A tryptophan stands at one edge of the binding site on HupG, a hydrogenase expression/formation protein from Alphaproteobacteria. Beside it runs a largely helical surface where small nonpolar side chains lie among charged and amide groups.

The target sequence is: MHDFHMPDTAPPSGKTHPLVARLTTEFGWPRLENAHDLREFTTRPGAHCLFVPGDAARNLETPDAAVVLPELRQAFQNAFDCAVVGDGIETELRETTRVLKTPSFLFFRDGDFLGGIEKIRDWDDYIARTSHILAAKG

The starting design, a 63-residue minibinder that meets this surface with two helices, is: PKEEAEKAYLELHTAIRKGLLELFKDVKKEYQETGDEGVVLAFIEILRAFEKAMQAILDAINS

Co-folded model of the target and the binder:
């Protein structure tokens, strides 16, 4: 019982803004907690986007990014699936992708990093950057 | 034709999404001032309606 139920009064990890939480609870996006999860998700066939929220309690832009990503995916006709990055692998991702700022979106195809988008951007900028990244040959 | 429909879809999605971003600025301010998650949950309902409507249009384009 201890491993799957946290007390309401003390969510020391995994506490998330409602907009971030709905990504996993409503859309069913996986949460990647370790290097194995990361490798398993990013090496699936096709295009993948990792949402790196950073610290939602301190980062005022994280809820904005959580609003953006589902609509961005829809705008690209669901051409990529998505996952939410857990705290435990953010450092590894920073080191391997060189995308340093959060919130961020990290795009992969067949295990290869295609590119990232840091911080909050205008919607047209997200469209242009995502289109460019997805056109890349891995 | 389909190409024109896909372009119109993206233009419509973009226009509505920009309006939702403006609404979200107000939602963030209210939440910050009151601490009431209720305003965020109400905004999520608006997002759901938008996402459902856009998916229906996309399905029609691809049918």
């Amino acid at each position: 019982m201890h491993d799957f139920h946290m007390p309401d009064t003390a969510p020391p990890s995994g506490k998330t803004h409602p907009l971030v939480a709905r990504l996993t609870t409503e859309f069913g996006w996986p949460r990647l907690e370790n290097a194995h999860d990361l490798r398993e998700f990013t090496t699936r066939p096709g295009a993948h986007c990792l949402f790196v929220p950073g610290d939602a309690a301190r980062n005022l832009e994280t809820p904005d990014a959580a609003v953006v990503l589902p609509e961005l995916r829809q705008a690209f006709q669901n051409a990529f699936d998505c996952a939410v990055v857990g705290d435990g692998i953010e450092t590894e991702l920073r080191e391997t992708t060189r995308v340093l700022k959060t919130p961020s979106f990290l795009f992969f195809r067949d295990g290869d990093f295609l590119g990232g988008i840091e911080k909050i951007r205008d919607w047209d900028d997200y469209i242009a950057r995502t289109s460019h990244i997805l056109a890349a040959k891995g | 034709p389909k190409e024109e429909a896909e372009k119109a879809y993206l233009e419509l999605h973009t226009a509505i999404r920009k309006g939702l971003l403006e609404l979200f600025k107000d939602v963030k301010k209210e939440y910050q001032e009151t601490g009431d998650e209720g305003v965020v949950l109400a905004f999520i309902e608006i997002l759901r309606a938008f996402e459902k409507a856009m998916q229906a249009i996309l399905d029609a384009i691809n049918s």

All structures and binding outcomes here are computed, and none comes from an experiment. Each design makes substitutions in the parent sequence, meaning the best binder so far.

Consider Lys18Arg, in the binder's first helix, where the lysine forms a salt bridge with target Asp124. Does it raise, lower, or preserve binding?

Prediction: It preserves it, and the parent sequence stays. Arginine makes the same salt bridge, suggesting that either positive side chain serves here.

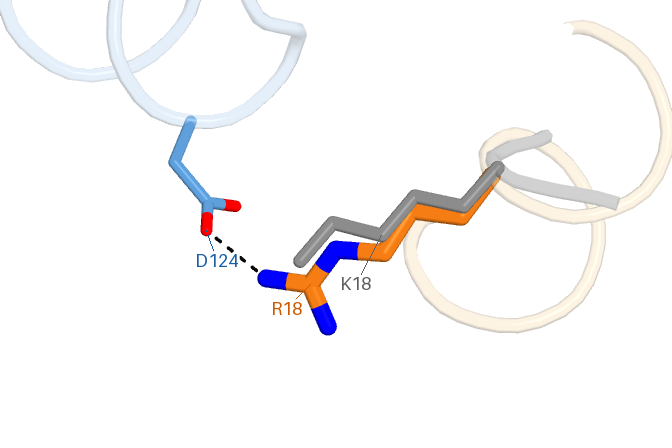
Lys18Arg beside target Asp124, with the old side chain gray, the new one orange and the target blue. The close-ups each come from a single predicted structure, whose polar contacts are dashed; the text goes by what most predictions agree on, which may be fewer bonds.

Phe24, in the first helix, rests against target Leu19, Pro63, Asp64 and Val67. True or false: Phe24Tyr strengthens binding?

Prediction: True, binding improves, and Tyr24 joins the parent sequence. The ring leaves Pro63 but keeps its other neighbors and hydrogen-bonds to the side chain and backbone of Asp64. Its hydroxyl probably suits the polar rim of this nonpolar patch.

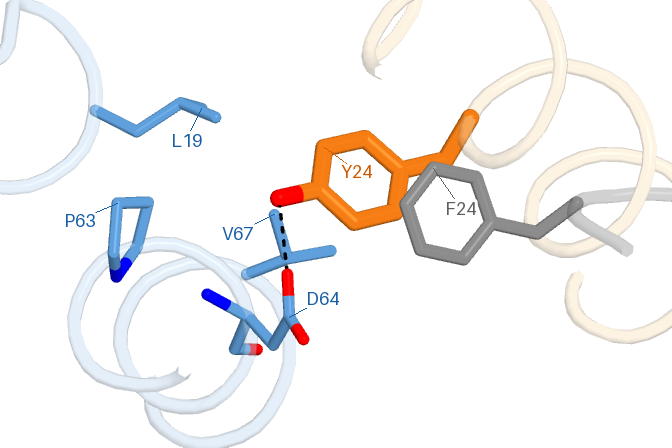
Phe24Tyr among target Leu19, Pro63, Asp64 and Val67.

Suppose Arg48Lys is introduced in the second helix, where the arginine lies against target Glu26 in a salt bridge. What happens to binding?

Prediction: Binding stays put, as does the parent sequence. Lysine only grazes target Arg22 and Glu26. The bridge goes, but binder Glu51 also ceases to sit near the like-charged Glu26, which may offset the loss.

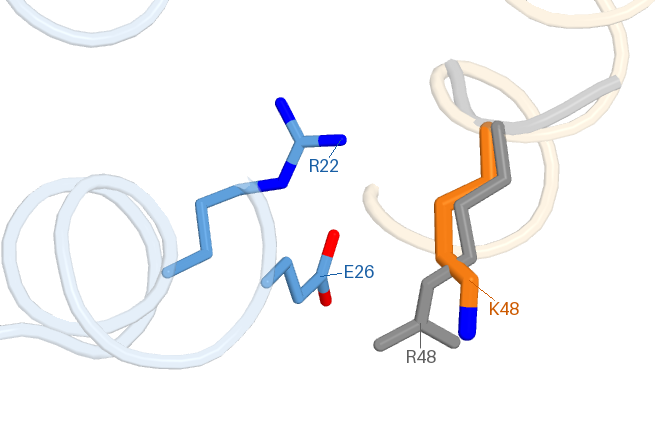
Arg48Lys near target Arg22 and Glu26.

Tyr24 touches target Leu19 and Val67 and hydrogen-bonds to Asp64. Does Tyr24His leave the target bound more firmly than the parent sequence does?

Prediction: No, less firmly, so tyrosine stays. Histidine touches target Leu19 and Pro63 and still bonds to the Asp64 side chain, but loses Val67 and the backbone bond. The smaller, more polar ring seems to span this patch less well.

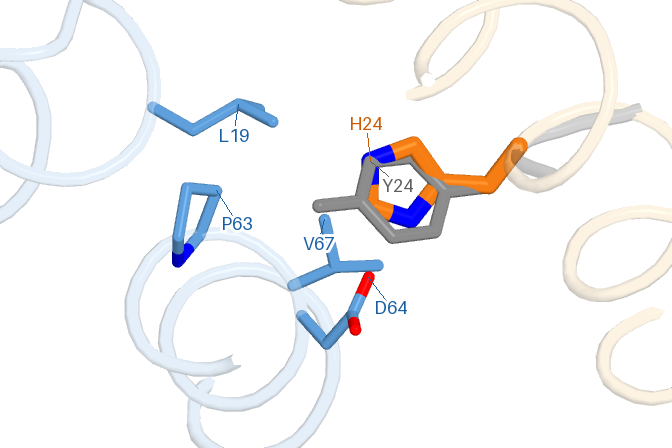
Tyr24His with target Leu19, Pro63, Asp64 and Val67, the old binder overlaid on the new pose.

Tyr31, in the first helix, leans on target His17. Does Tyr31Phe compromise binding?

Prediction: No, it matches the parent sequence, which is retained. Phenylalanine meets His17 too, so the hydroxyl appears dispensable.

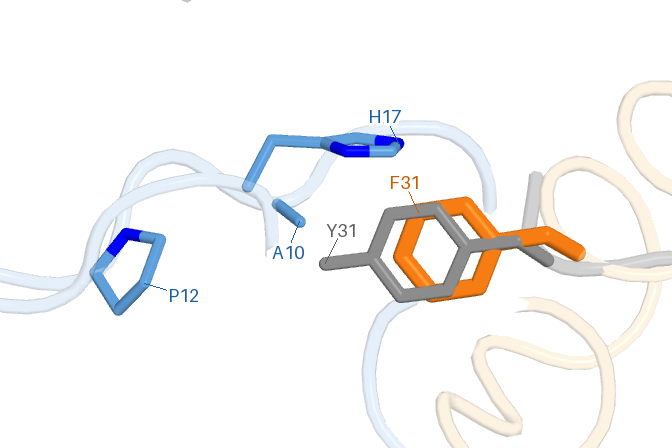
Tyr31Phe near target Ala10, Pro12 and His17.

Consider Tyr9Trp + Lys28Asn, both in the first helix. Tyr9 touches target Gln77 and hydrogen-bonds to the Gln74 backbone, while Lys28 forms a salt bridge with target Asp64. Does the pair raise, lower, or preserve binding?

Prediction: It raises it, and both substitutions are carried forward. Trp9 lies against target Gln74 and Ala75, and Asn28 hydrogen-bonds to target His17. Binder Gln55 gains a bond to Gln74, while binder Thr14 loses its bond to target Trp123. The broader ring may cover the target helix better, but neither substitution can be credited alone.

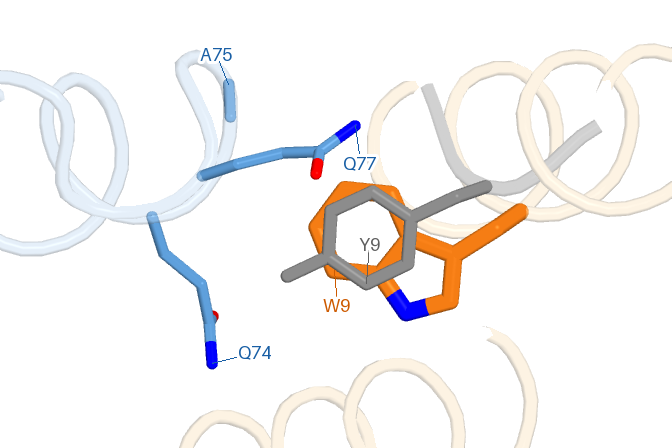
Tyr9Trp beside target Gln74, Ala75 and Gln77.

Gln55, in the second helix, hydrogen-bonds to target Gln74 and Asn78. True or false: Gln55His strengthens binding?

Prediction: False; binding gets much weaker, and glutamine stays. Histidine merely brushes Gln74, and binder Arg17 loses its salt bridge to target Glu71. A rigid ring probably cannot place its polar atoms where the flexible glutamine does.

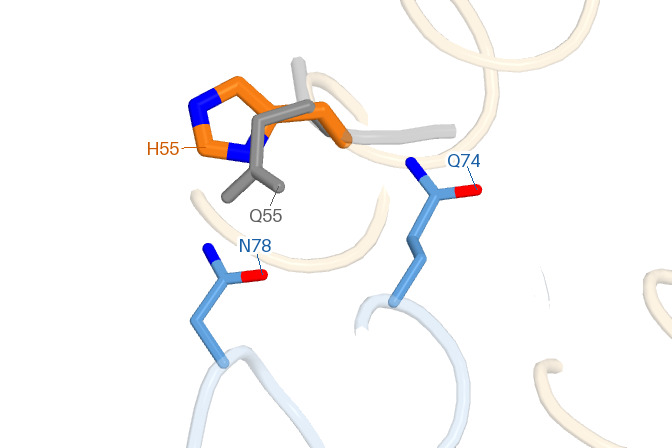
Gln55His beside target Gln74 and Asn78.

Suppose Leu58Ala shortens the second-helix leucine that rests on target Gln77. What happens to binding?

Prediction: Binding holds steady, and the parent sequence is unchanged. Alanine hardly reaches Gln77, and binder Gln55 loses its bond to target Gln74. Neither contact seems essential, so that bond alone is unlikely to explain the value of Gln55.

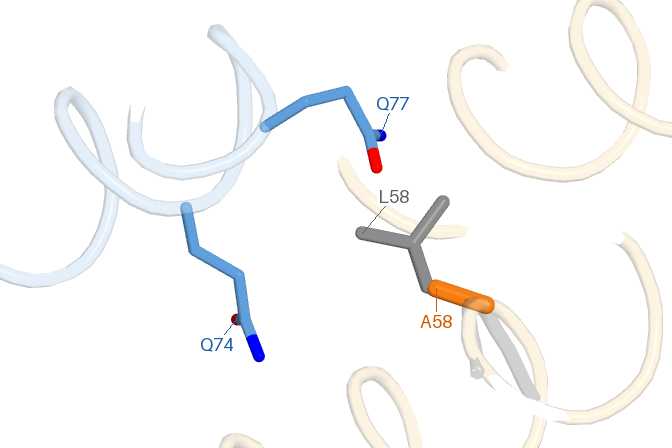
Leu58Ala near target Gln74 and Gln77.

Thr14, in the first helix, lightly contacts target Trp123 and Asp124, while Gln55 bonds to target Gln74 and Asn78. Does Thr14Ile + Gln55His leave the target bound more firmly?

Prediction: No, far less firmly, and neither is kept. The modelled placement is too uncertain for contacts to be read. Since Gln55His causes a large drop by itself, it is the likely cause, and the effect of isoleucine remains unknown.

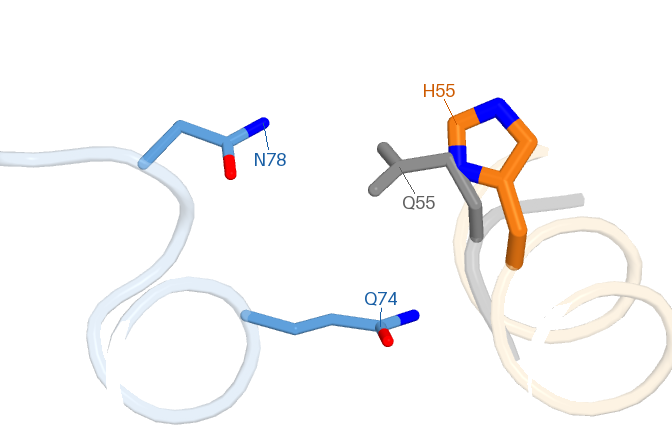
Gln55His, from the paired design, with target Gln74 and Asn78.

Asn28 hydrogen-bonds to target His17, and Gln55 to target Gln74 and Asn78. Does Asn28Arg + Gln55Glu compromise binding?

Prediction: No, it equals the parent sequence, which stays. Arg28 forms a salt bridge with target Asp64, and Glu55 keeps the glutamine's partners. Glutamate's similar shape plausibly preserves what histidine cannot, although the two substitutions could mask each other's effects.

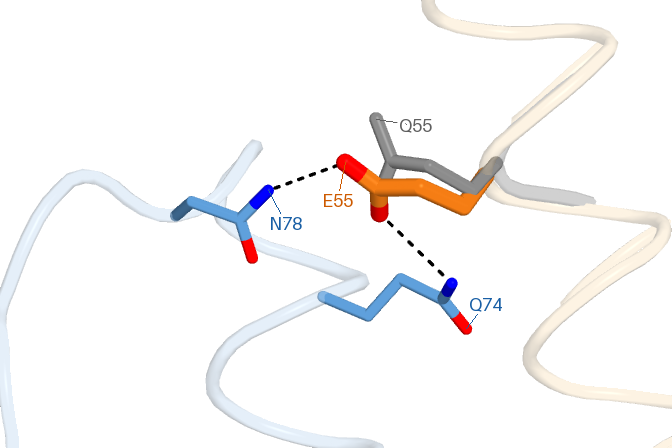
Gln55Glu beside target Gln74 and Asn78.

Consider Tyr31Thr, which replaces the ring lying against target His17. Does it raise, lower, or preserve binding?

Prediction: It lowers it, and Tyr31 remains. Threonine makes no lasting target contact, and binder Asn28 loses its bond to His17. Given that phenylalanine is tolerated, this position seems to need the reach of a ring more than a hydroxyl.

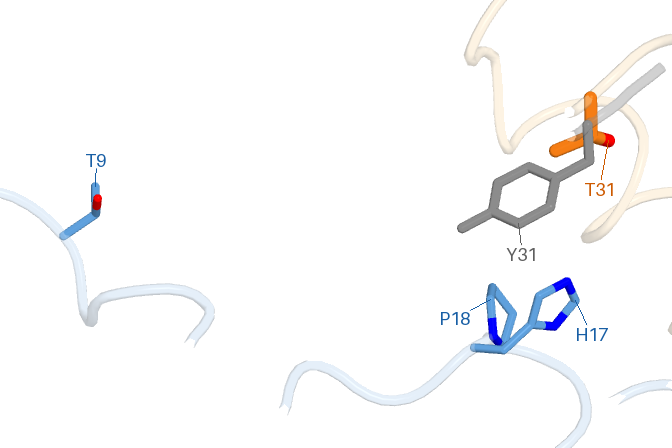
Tyr31Thr near target Thr9, His17 and Pro18.

Gln32, in the first helix, skims target His17 and Leu60. Glu51, in the second, forms a salt bridge with target Arg22, though it touches acidic Glu71 and lies near Glu26. True or false: Gln32Lys + Glu51Tyr strengthens binding?

Prediction: False; binding gets weaker, and the pair is dropped. Lys32 only brushes Leu60. Tyr51 meets target Phe27, Pro70 and Gln74 but gives up the salt bridge, while binder His13 loses packing against target Gln74 and Ala75. These losses may outweigh any relief of charge repulsion, though neither substitution is tested alone.

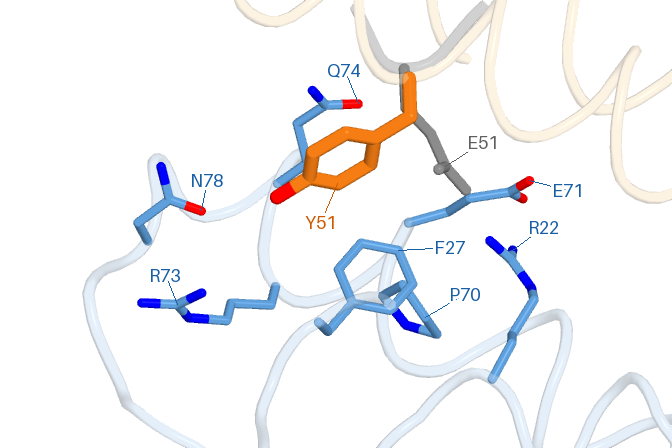
Glu51Tyr among target residues including Arg22, Phe27, Pro70, Glu71 and Gln74.

Suppose Arg17Phe is introduced in the first helix, where the arginine lies along target Trp123 and forms a salt bridge with target Glu71. What happens to binding?

Prediction: Binding increases, and Phe17 enters the parent sequence. The ring touches both of those residues as well as target Val68, and binder Thr14 regains its hydrogen bond to Trp123. This spot apparently rewards nonpolar bulk more than charge pairing.

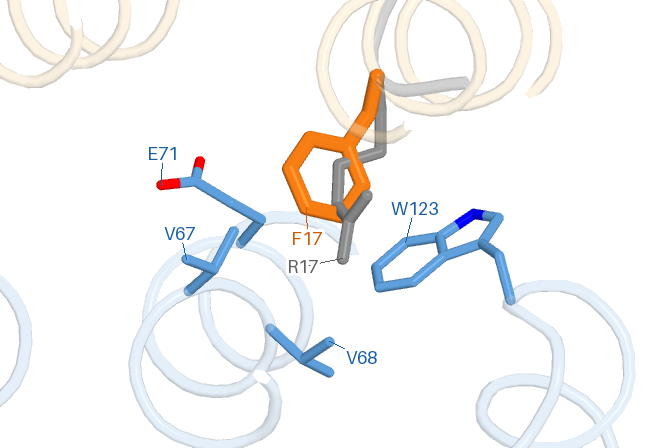
Arg17Phe among target Val67, Val68, Glu71 and Trp123.

Phe17 sits against target Val68, Glu71 and Trp123. Does Phe17Pro leave the target held more firmly?

Prediction: No, much less firmly, so phenylalanine stays. Proline reaches only Trp123, and binder Thr14 loses its bond to that residue as nearby contacts rearrange. Besides filling less space, proline lacks a backbone amide hydrogen and probably distorts the helix.

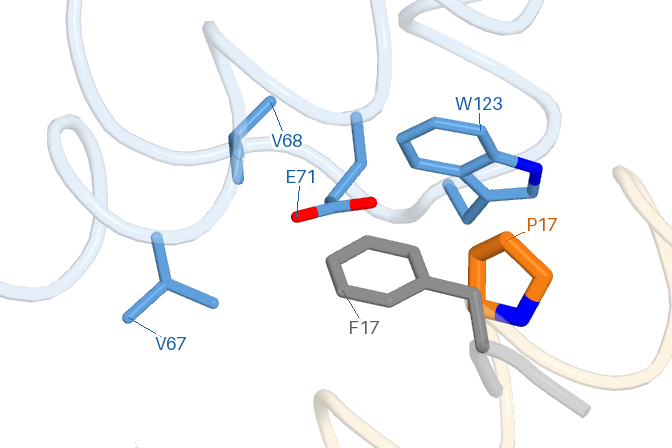
Phe17Pro among target Val67, Val68, Glu71 and Trp123.

Leu41, in the second helix, makes only glancing contact with target Pro18. Does Leu41Asn compromise binding?

Prediction: No, it is level with the parent sequence, which is kept. Asparagine's contact is just as faint, suggesting a peripheral position that accepts a polar side chain.

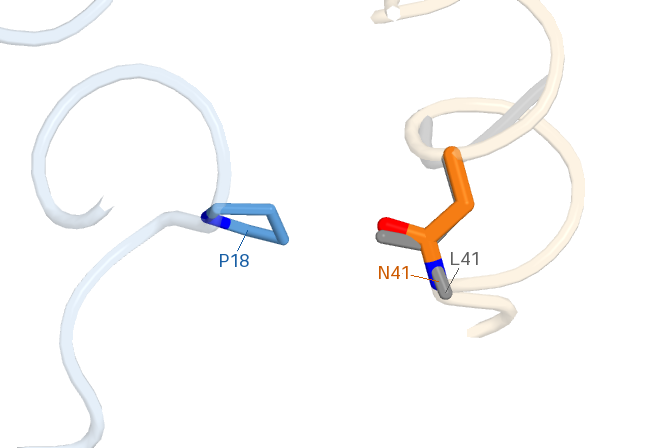
Leu41Asn near target Pro18.

Consider Leu10Asp + Arg48Asn. Leu10, in the first helix, rests on target Ala75, and Arg48 pairs with target Glu26. Do these substitutions raise, lower, or preserve binding?

Prediction: They preserve it and are not carried forward. Asp10 scarcely meets Ala75, while Asn48 hydrogen-bonds to target Arg22 and Glu26. Binder His13 gains a bond to target Glu71, and binder Phe17 slips off target Val68. Gains and losses may cancel, and the salt bridge at position 48 again looks optional.

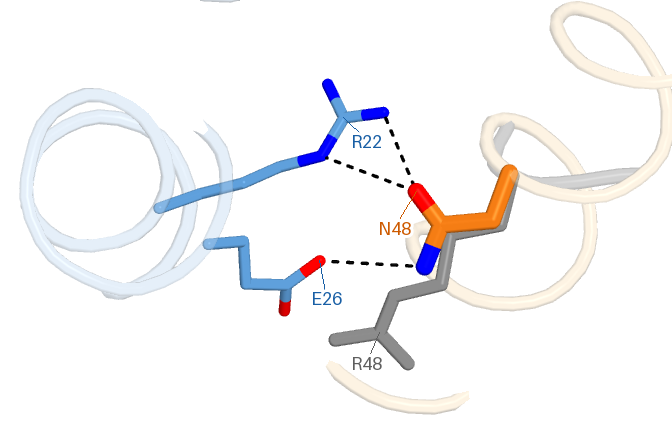
Arg48Asn near target Arg22 and Glu26.

The best design overall carries Tyr9Trp + Arg17Phe + Phe24Tyr + Lys28Asn and is predicted to bind far better than the start, with a confidently modelled interface. Its sequence is: PKEEAEKAWLELHTAIFKGLLELYKDVNKEYQETGDEGVVLAFIEILRAFEKAMQAILDAINS

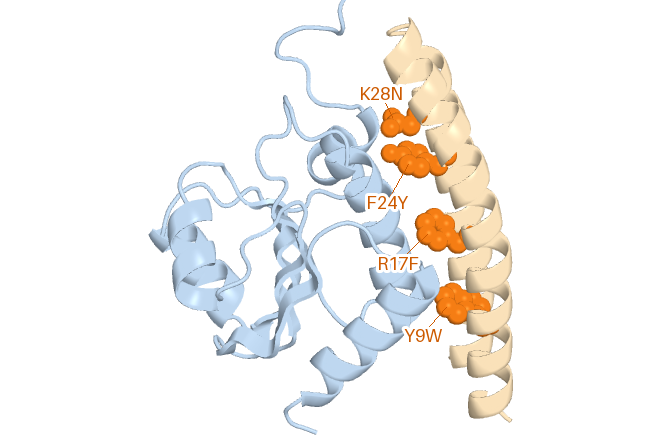
The final complex, with the target pale blue, the binder pale orange and side chains that differ from the start as orange spheres.

The predictions favor aromatic side chains along the binder's first helix: phenylalanine at 17 against target Val68 and Trp123, tyrosine at 24 to cover target Leu19 and Val67 while bonding to Asp64, and either of those rings at 31 beside target His17. Binder Trp9 and Asn28 are favored as a pair. On the second helix, position 55 suits glutamine, or perhaps glutamate, reaching target Gln74 and Asn78, and Glu51 is probably worth keeping opposite target Arg22. Binder His13, Val40 and Ile44 also sit in the interface, though they are never varied.

Binder positions 18, 41, 48 and 58 tolerate the substitutions tried, as does 10 within a pair. The predictions disfavor proline at 17, histidine at 24 or 55, and trading the ring at 31 for a short side chain such as threonine.